# An antibody interface around an arginine of ribosomal protein L7AE

One arginine stands out on the surface of the target, the large-subunit ribosomal protein L7AE from Bacillota, because both domains of the starting antibody Fv, VH and VL, converge on it. All structures and effects on binding described here are computed predictions, and none is an experimental result.

Target sequence: MLDGLKRRNRVVGIKETRKAAEENRLECLIVASDADLRVVGQLKQYCEEKGIPIHMADSMKQLGKAAGIDVGASVVGVLAEQKGN

Starting Fv: VH: EVQLVQSGAEVKKPGESLKISCKGSGYFFDYSIIGWVRQMPGKGLEWMGMIDPGWSKIFYSEKFKVQVTISADKSISTAYLQWSSLKASDTAMYYCARQDQESRDLRIYWGQGTLVTVSS VL: DIVMTQTPLSLSVTPGQPASISCRSSQSLLQSNGKTKLHWYLQKPGQSPQLLIYEVSKRASGVPDRFSGSGSGTDFTLKISRVEAEDVGVYYCMQEGQDWDTFGQGTKVEIK

This is the structural model for those sequences.
């Protein structure tokens, strides 16, 4: 579900999402179904191995819009709530 | 502006080691896939393998997997192709090519090639 | 592994005439994301390869519209509507996989 993604702390793109996943800050990964396989493949594999939930969006346009940006997005990382809240 | 500059031509004897380089400029190295392509004299292009420096992942063609080593040094934006023991059959032109991981359109940049000659 | 087969391997063309190059893959190039990563390169004499067409039919920046690509599945075609002297060289199709690429054998285009 992409509802309410704009109200969540999130990162956009491969580099920032990978960083968040490595720092154990990632609640889930959202991947566009039309994203380039070479671009997203390693991040998907990493999240699968770490047990991070993966959700699919219909397209890069849909995902970018849901994340509140003017361009398409291949991935969006939804950030976990911070410690001590 | 993106440039890929490869190291100069090499003349070697069988059994010698060799490491050739492909240095990039004008882009973020971590966002690029660097591939290596062989072209034997008078022959076509052969994909050898590639490296994703951002993930530290290396992919080899099955044919080349045990013949060469691909590596990179991110601190100087340089990819390498390396032989521990050259054979006369390694005589070829070697190209590096950079593919931009973040572009909406396919953008591929090629180095000028490095001619490697292996003869007794 | 995917095998890419080009025909013809050599082509001699009168200037101003059309040329057509076929590329066939041993299996479908349609990926799960709905994309077909079939590309065409030209290597002019003494030069590095240059991208002409990507994803079957999209022209790379600066490529004249006399170059066109078509096809799907396992069968692909590059057409040059009017061959010019600067089009001489070797044309390669290439499939882009997730973790590897594969080139065809090449088609040498000459002016007669």
């Amino acid at each position: 579900m992409l509802d309410g993604l704009k109200r969540r702390n999130r990162v956009v793109g491969i580099k920032e999402t990978r960083k968040a996943a490595e720092e154990n800050r990632l609640e889930c990964l959202i991947v566009a179904s039309d994203a380039d396989l070479r671009v997203v493949g390693q991040l998907k594999q990493y999240c699968e191995e770490k047990g991070i939930p993966i959700h699919m969006a219909d397209s890069m346009k849909q995902l970018g819009k849901a994340a509140g940006i003017d361009v398409g997005a291949s991935v969006v990382g939804v950030l976990a709530e911070q410690k001590g809240n | 502006e993106v440039q890929l500059v490869q190291s100069g031509a090499e003349v070697k004897k069988p059994g010698e080691s060799l490491k050739i380089s492909c240095k990039g400029s004008g882009y973020f190295f971590d966002y690029s896939i660097i591939g290596w392509v062989r072209q034997m004299p008078g022959k076509g292009l052969e994909w050898m393998g590639m490296i994703d420096p951002g993930w530290s992942k290396i992919f080899y063609s099955e044919k080349f997997k045990v013949q060469v080593t691909i590596s990179a040094d991110k601190s100087i934006s340089t990819a390498y192709l390396q032989w521990s023991s050259l054979k006369a059959s390694d005589t070829a032109m070697y190209y590096c090519a950079r593919q931009d991981q973040e572009s909406r359109d396919l953008r591929i940049y090629w180095g000028q090639g490095t001619l490697v000659t292996v003869s007794s | 592994d995917i095998v890419m087969t080009q025909t013809p391997l050599s082509l001699s063309v009168t200037p101003g005439q059309p040329a057509s190059i076929s590329c066939r893959s041993s299996q479908s190039l349609l990926q799960s994301n709905g994309k077909t990563k079939l590309h065409w390169y030209l290597q002019k004499p003494g030069q590095s390869p240059q991208l002409l067409i990507y994803e079957v039919s999209k022209r790379a920046s600066g490529v004249p519209d006399r170059f066109s690509g078509s096809g799907s599945g396992t069968d692909f075609t590059l057409k040059i509507s009017r061959v010019e002297a600067e089009d001489v060289g070797v044309y390669y199709c290439m499939q882009e996989g997730q973790d590897w690429d594969t080139f065809g054998q090449g088609t040498k285009v000459e002016i007669k």

Residues are numbered sequentially along each chain, without an antibody numbering scheme. Antibody residues carry the prefix VH or VL, and all others belong to the target. The arginine is Arg38, flanked by Asp36, Leu37 and Val39, while a neighbouring helix contributes Ile14, Lys15, Arg18 and Glu22. Each step mutates the baseline, the best design so far, and is compared with it.

## The CDR3 loops and CDR-H2

Step 1 combines VH Q101M + VL Q31R + VL Q98P + VL W100T. VH Gln101 grazes Val39, VL Gln31 and VL Gln98 lie against Leu37, and VL Gln98 and VL Trp100 make backbone hydrogen bonds to Arg38. The variant ranks worse and is dropped. It yields no reliable pose, and no single mutation can be blamed, although proline could distort the CDR-L3 backbone beside Arg38.

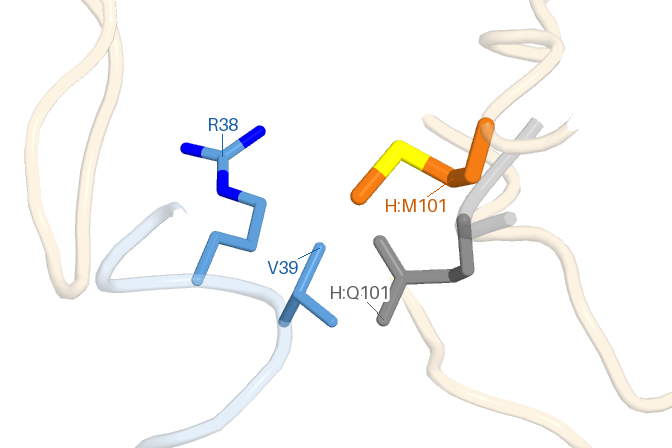
VH Q101M is overlaid on the baseline pose near Arg38 and Val39, with the old side chain gray, the new one orange and target residues blue. Only one of the repeated predictions is pictured each time, with dashes for its possible hydrogen bonds; the description keeps to bonds found in a majority of the models.

Step 2 introduces VH Q101I alone, replacing the CDR-H3 glutamine at the edge of Val39. The mutation is predicted to stabilize the complex and enters the baseline. The isoleucine rests against Ile14, which suggests that this hydrophobic patch suits a nonpolar side chain better than an amide.

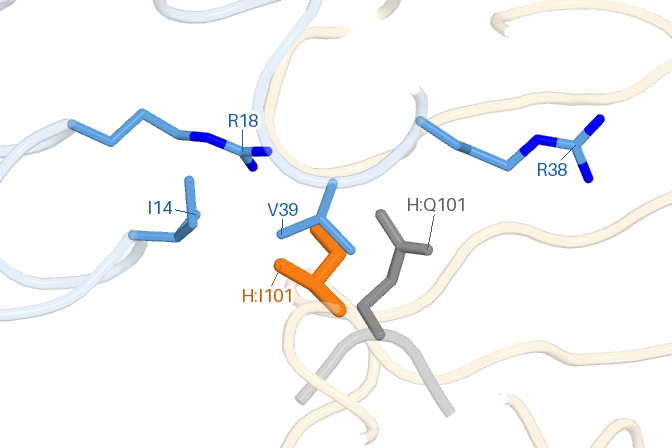
VH Q101I is shown with Ile14, Arg18, Arg38 and Val39.

Step 3 tests VH W55Y + VH L106T + VL G97R + VL W100Y. VH Trp55 spans Arg18, Gln42, Leu43 and Tyr46, VH Leu106 brushes Asp36, and VL Gly97 and VL Trp100 hold Arg38 through backbone hydrogen bonds. The combination is predicted to be strongly deleterious and is discarded. Its binding geometry is uncertain. A smaller ring at VH 55 and a bulky cation beside Arg38 are both plausible causes, but their effects cannot be separated.

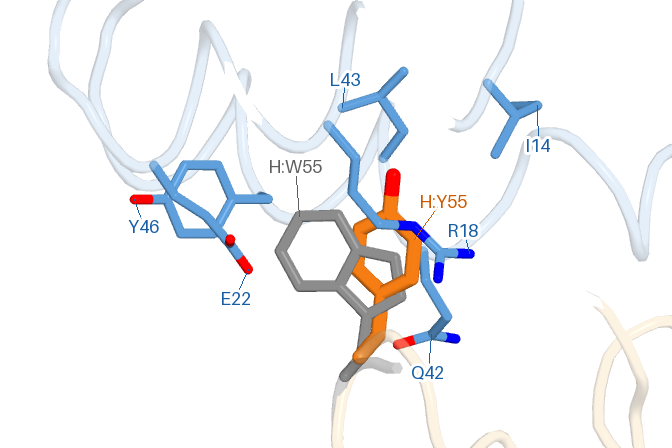
VH W55Y is overlaid on the baseline pose among Ile14, Arg18, Glu22, Gln42, Leu43 and Tyr46.

In step 4, VH D52E lengthens a CDR-H2 aspartate that forms a salt bridge with Arg18. This is predicted to diminish binding, so the aspartate stays. The variant cannot be placed with confidence, but since the charge is unchanged, the extra methylene may misplace the carboxylate.

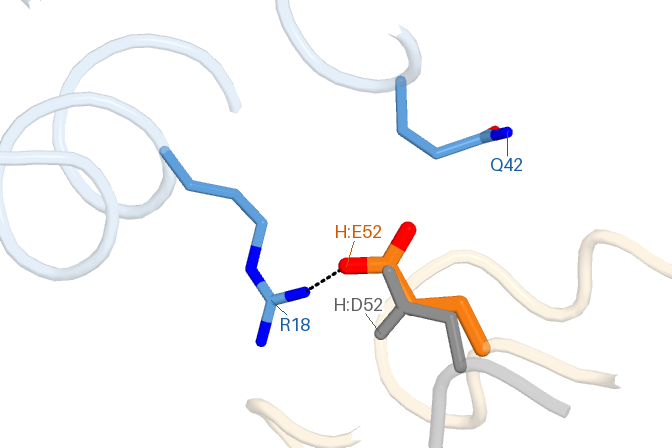
VH D52E appears beside Arg18 and Gln42.

## Around Arg38 and Leu37

Step 5, VH M50I, alters a CDR-H2 methionine that lies against Arg38. The variant ranks far worse, and the baseline stands. No dependable pose emerges. Both residues are hydrophobic, so shape is the likely issue: flexible methionine can follow an arginine side chain where beta-branched isoleucine may not fit.

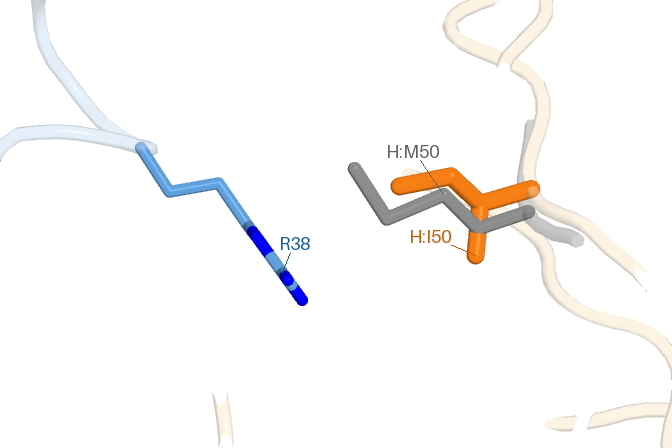
VH M50I is shown next to Arg38.

Step 6 makes VH Q99R in CDR-H3, where the glutamine hydrogen-bonds to Arg38. It is predicted to destabilize the complex and is not kept. The new contacts are unresolved, though replacing an arginine's hydrogen-bond partner with another cation would be expected to cause repulsion.

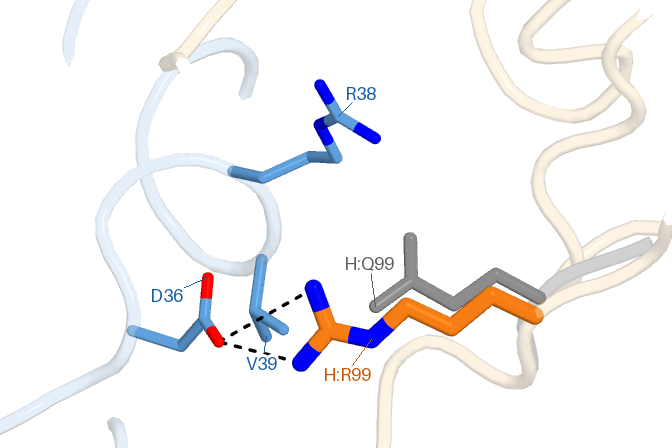
VH Q99R is drawn with Asp36, Arg38 and Val39.

Step 7 isolates VL Q31R, at the CDR-L1 glutamine that contacts Leu37. A large loss of binding is predicted, and the glutamine remains. There is no trustworthy pose, but a long, charged side chain is plausibly a poor neighbour for leucine. This mutation may also have contributed to the result of step 1.

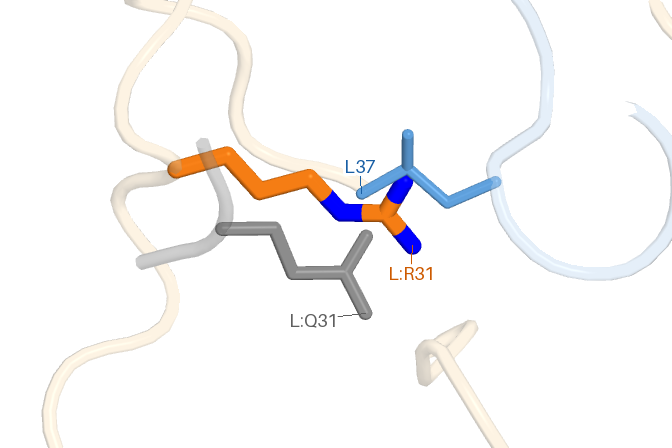
VL Q31R is shown beside Leu37.

## CDR-H1 and CDR-L1

Step 8, VH F28D, replaces a CDR-H1 phenylalanine that only skims Lys15. The mutation is predicted to boost binding and joins VH Q101I in the baseline. The aspartate forms a salt bridge with Lys15, so the gain probably comes from turning a marginal contact into a charge pair.

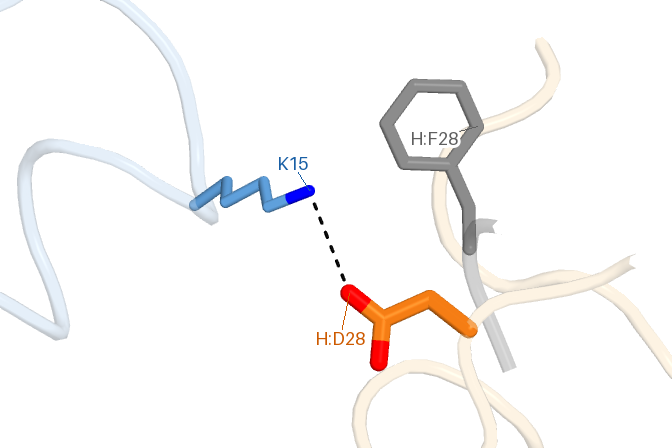
VH F28D appears with Lys15.

Step 9 enlarges another CDR-H1 residue with VH I33F, where the isoleucine touches Arg38. The effect is predicted to be neutral, and the baseline keeps isoleucine. Phenylalanine preserves the Arg38 contact. Nearby, VH Trp55 gains packing and a hydrogen bond with Glu22, and the salt bridge from VH Asp52 to Arg18, not present in every model, reappears. VH Gly54 loses its backbone hydrogen bond to Arg18, so these changes may roughly cancel.

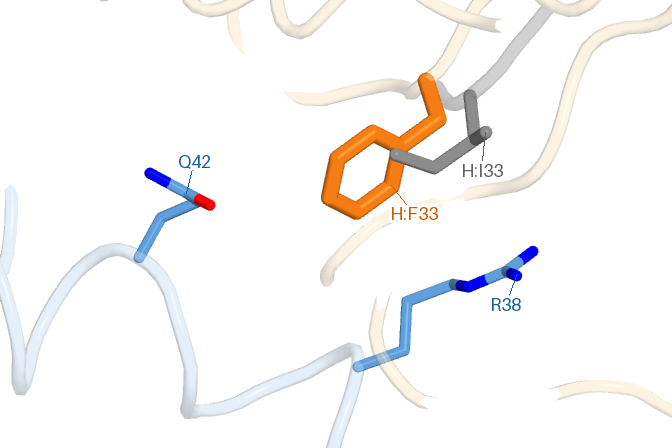
VH I33F is shown with Arg38 and Gln42.

In step 10, VL S32W replaces a CDR-L1 serine in faint contact with Leu37. The variant ranks much worse and is set aside. With no reliable pose, contacts cannot explain the result, although an indole may simply be too large for this position.

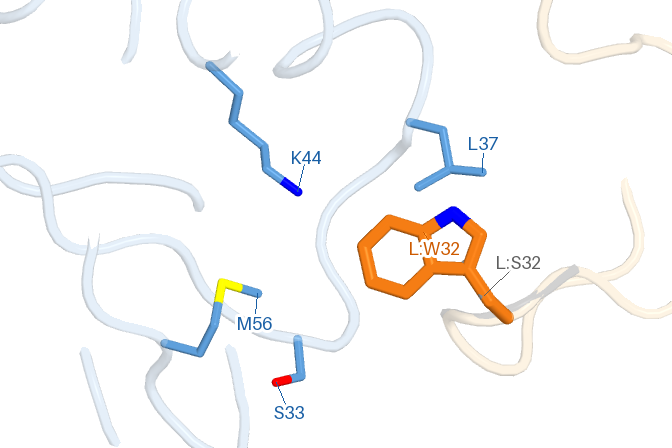
VL S32W is overlaid on the baseline pose near target Ser33, Leu37, Lys44 and Met56.

Step 11 changes the adjacent residue with VL N33G. The asparagine sits against Asp34 and Leu37 and hydrogen-bonds to the backbone of Ala35. The mutation is predicted to destabilize the complex severely and is rejected. Although the pose is uncertain, glycine has no side chain to make those contacts and may also loosen the loop.

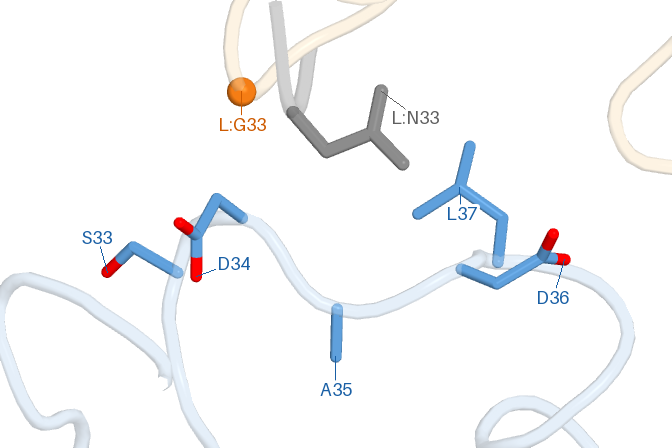
VL N33G is overlaid on the baseline pose beside target Ser33, Asp34, Ala35, Asp36 and Leu37.

## From Arg38 across to Arg18

Step 12 applies VH Q99R to the baseline that now includes VH Asp28, again replacing a hydrogen-bond partner of Arg38. Here it ranks far worse, and the glutamine is retained. The model places the new arginine close to Arg38, which supports charge repulsion as the cause. VL Glu96 also loses its packing against Arg38, and gains at Ile14 and Glu22 apparently do not compensate.

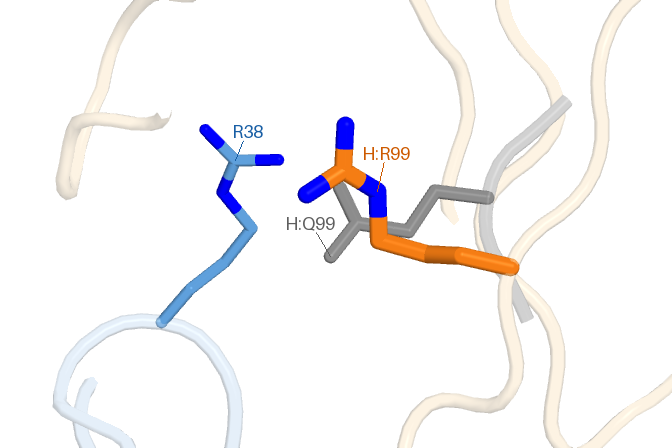
VH Q99R is shown beside Arg38.

Step 13 combines VH I33F + VH I101M + VH R104P + VL Q98L. In the baseline, VH Ile33 contacts Arg38, VH Ile101 now leans on Val39, and VH Arg104 just reaches Gly72. VL Gln98 meets Leu37 and makes a backbone hydrogen bond to Arg38. The set is predicted to be beneficial and becomes the baseline.

VH Phe33 now touches both Arg38 and Gln42, VH Met101 spans Arg18 and Val39, and VH Pro104 settles against Asp36 and Val39. VL Leu98 keeps the backbone hydrogen bond while offering Leu37 a nonpolar partner. The polar contacts of CDR-H2 shift as in step 9. Broader packing is a likely explanation, but no one mutation can be credited, and VH I33F was neutral by itself.

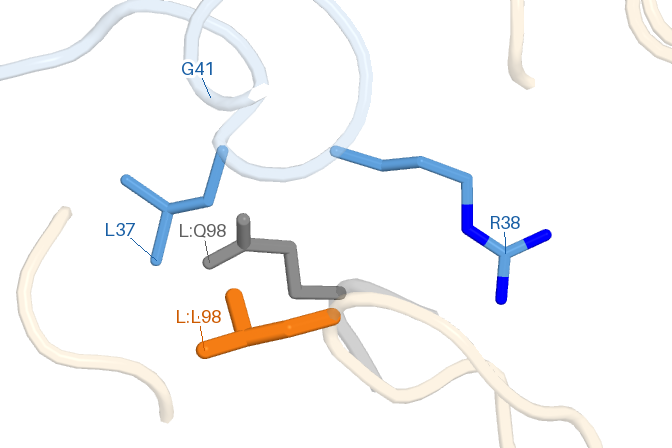
VL Q98L is drawn with Leu37, Arg38 and Gly41.

Step 14, VH D52S, removes the carboxylate paired with Arg18. This is predicted to diminish binding sharply, and the baseline is unchanged. Serine makes no lasting contact with the target. The hydrogen bond from VH Trp55 to Glu22 also disappears, although VH Gly54 regains Arg18 and VH Glu102 reaches Ile14. Together with step 4, this suggests that the position needs both the charge and the length of aspartate.

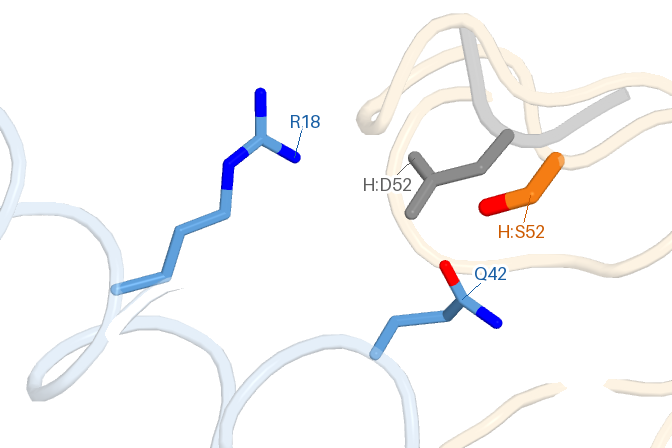
VH D52S appears with Arg18 and Gln42.

Step 15 introduces VH W55D + VH Q99H + VL Q31R + VL G97Y. VH Trp55 covers Arg18, Glu22, Gln42, Leu43 and Tyr46, VH Gln99 and the VL Gly97 backbone hydrogen-bond to Arg38, and VL Gln31 contacts Leu37. The variant ranks far worse and is not carried forward. No convincing pose is found. VL Q31R was already strongly deleterious alone, so the cost of the others is unknown, though losing the broad indole surface is probably unfavourable.

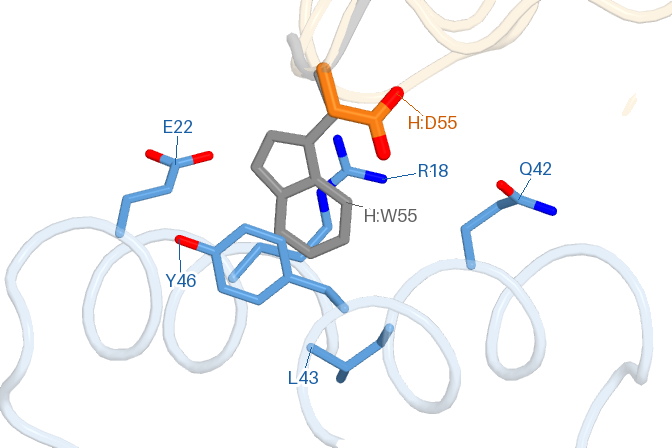
VH W55D is overlaid on the baseline pose among Arg18, Glu22, Gln42, Leu43 and Tyr46.

Step 16 tests VH F59Y + VH Q99H + VH R107K + VL W100T. VH Phe59 rests on Gln42, VH Gln99 and the VL Trp100 backbone hydrogen-bond to Arg38, and VH Arg107 puts a like charge near that arginine. The combination is predicted to be deleterious, so the baseline holds. VH Tyr59 gains a hydrogen bond to Gln42, but VH His99 and VH Lys107 make no persistent target contact, and VL Thr100 scarcely reaches Arg38. Losing two hydrogen bonds to Arg38 probably outweighs the new bond and any relief from repulsion.

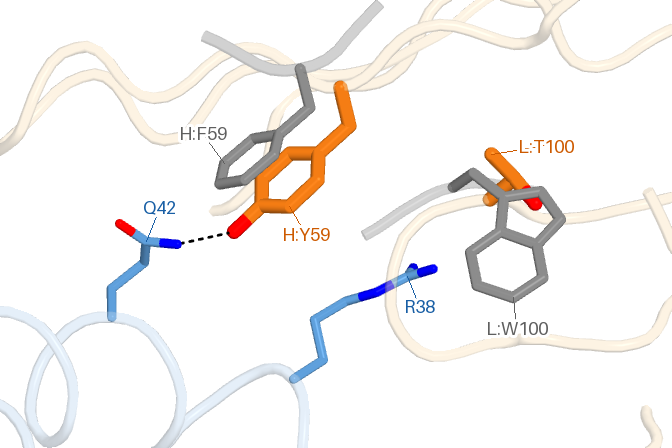
VH F59Y + VL W100T are shown with Arg38 and Gln42.

## The interface as a whole

The best design overall comes from step 13. It differs from the start by VH F28D + VH I33F + VH Q101M + VH R104P + VL Q98L, ranks far better, and has a confidently predicted interface.

Final Fv: VH: EVQLVQSGAEVKKPGESLKISCKGSGYDFDYSFIGWVRQMPGKGLEWMGMIDPGWSKIFYSEKFKVQVTISADKSISTAYLQWSSLKASDTAMYYCARQDMESPDLRIYWGQGTLVTVSS VL: DIVMTQTPLSLSVTPGQPASISCRSSQSLLQSNGKTKLHWYLQKPGQSPQLLIYEVSKRASGVPDRFSGSGSGTDFTLKISRVEAEDVGVYYCMQEGLDWDTFGQGTKVEIK

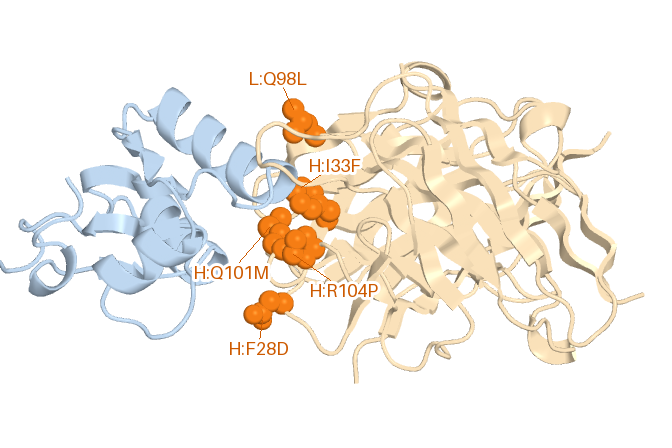
The final complex is shown with the target pale blue, the Fv pale orange and side chains that differ from the start as orange spheres.

The predictions favour a binder that encloses Arg38. VH Gln99 and the backbone at VL 97, 98 and 100 provide hydrogen bonds, VL Glu96 and VL Asp101 provide negative charge, and VH Met50 provides flexible packing. On the neighbouring helix, they favour aspartates at VH 28 and VH 52 to pair with Lys15 and Arg18. VH Trp55 offers a broad aromatic surface across both helices, although it is never varied alone.

Near Ile14 and Val39, a nonpolar residue is preferred at VH 101: isoleucine on its own, or methionine in the company of VH Phe33, VH Pro104 and VL Leu98. Along Leu37, the models favour keeping the neutral polar side chains of VL Gln31, VL Ser32 and VL Asn33.

They argue against arginine at VH 99 or VL 31, a bulky ring at VL 32, and the loss of the side chain at VL 33 or the charge at VH 52. Even conservative exchanges such as VH M50I and VH D52E are predicted to diminish binding, so the partners of the two target arginines appear to need a matching shape as well as matching chemistry.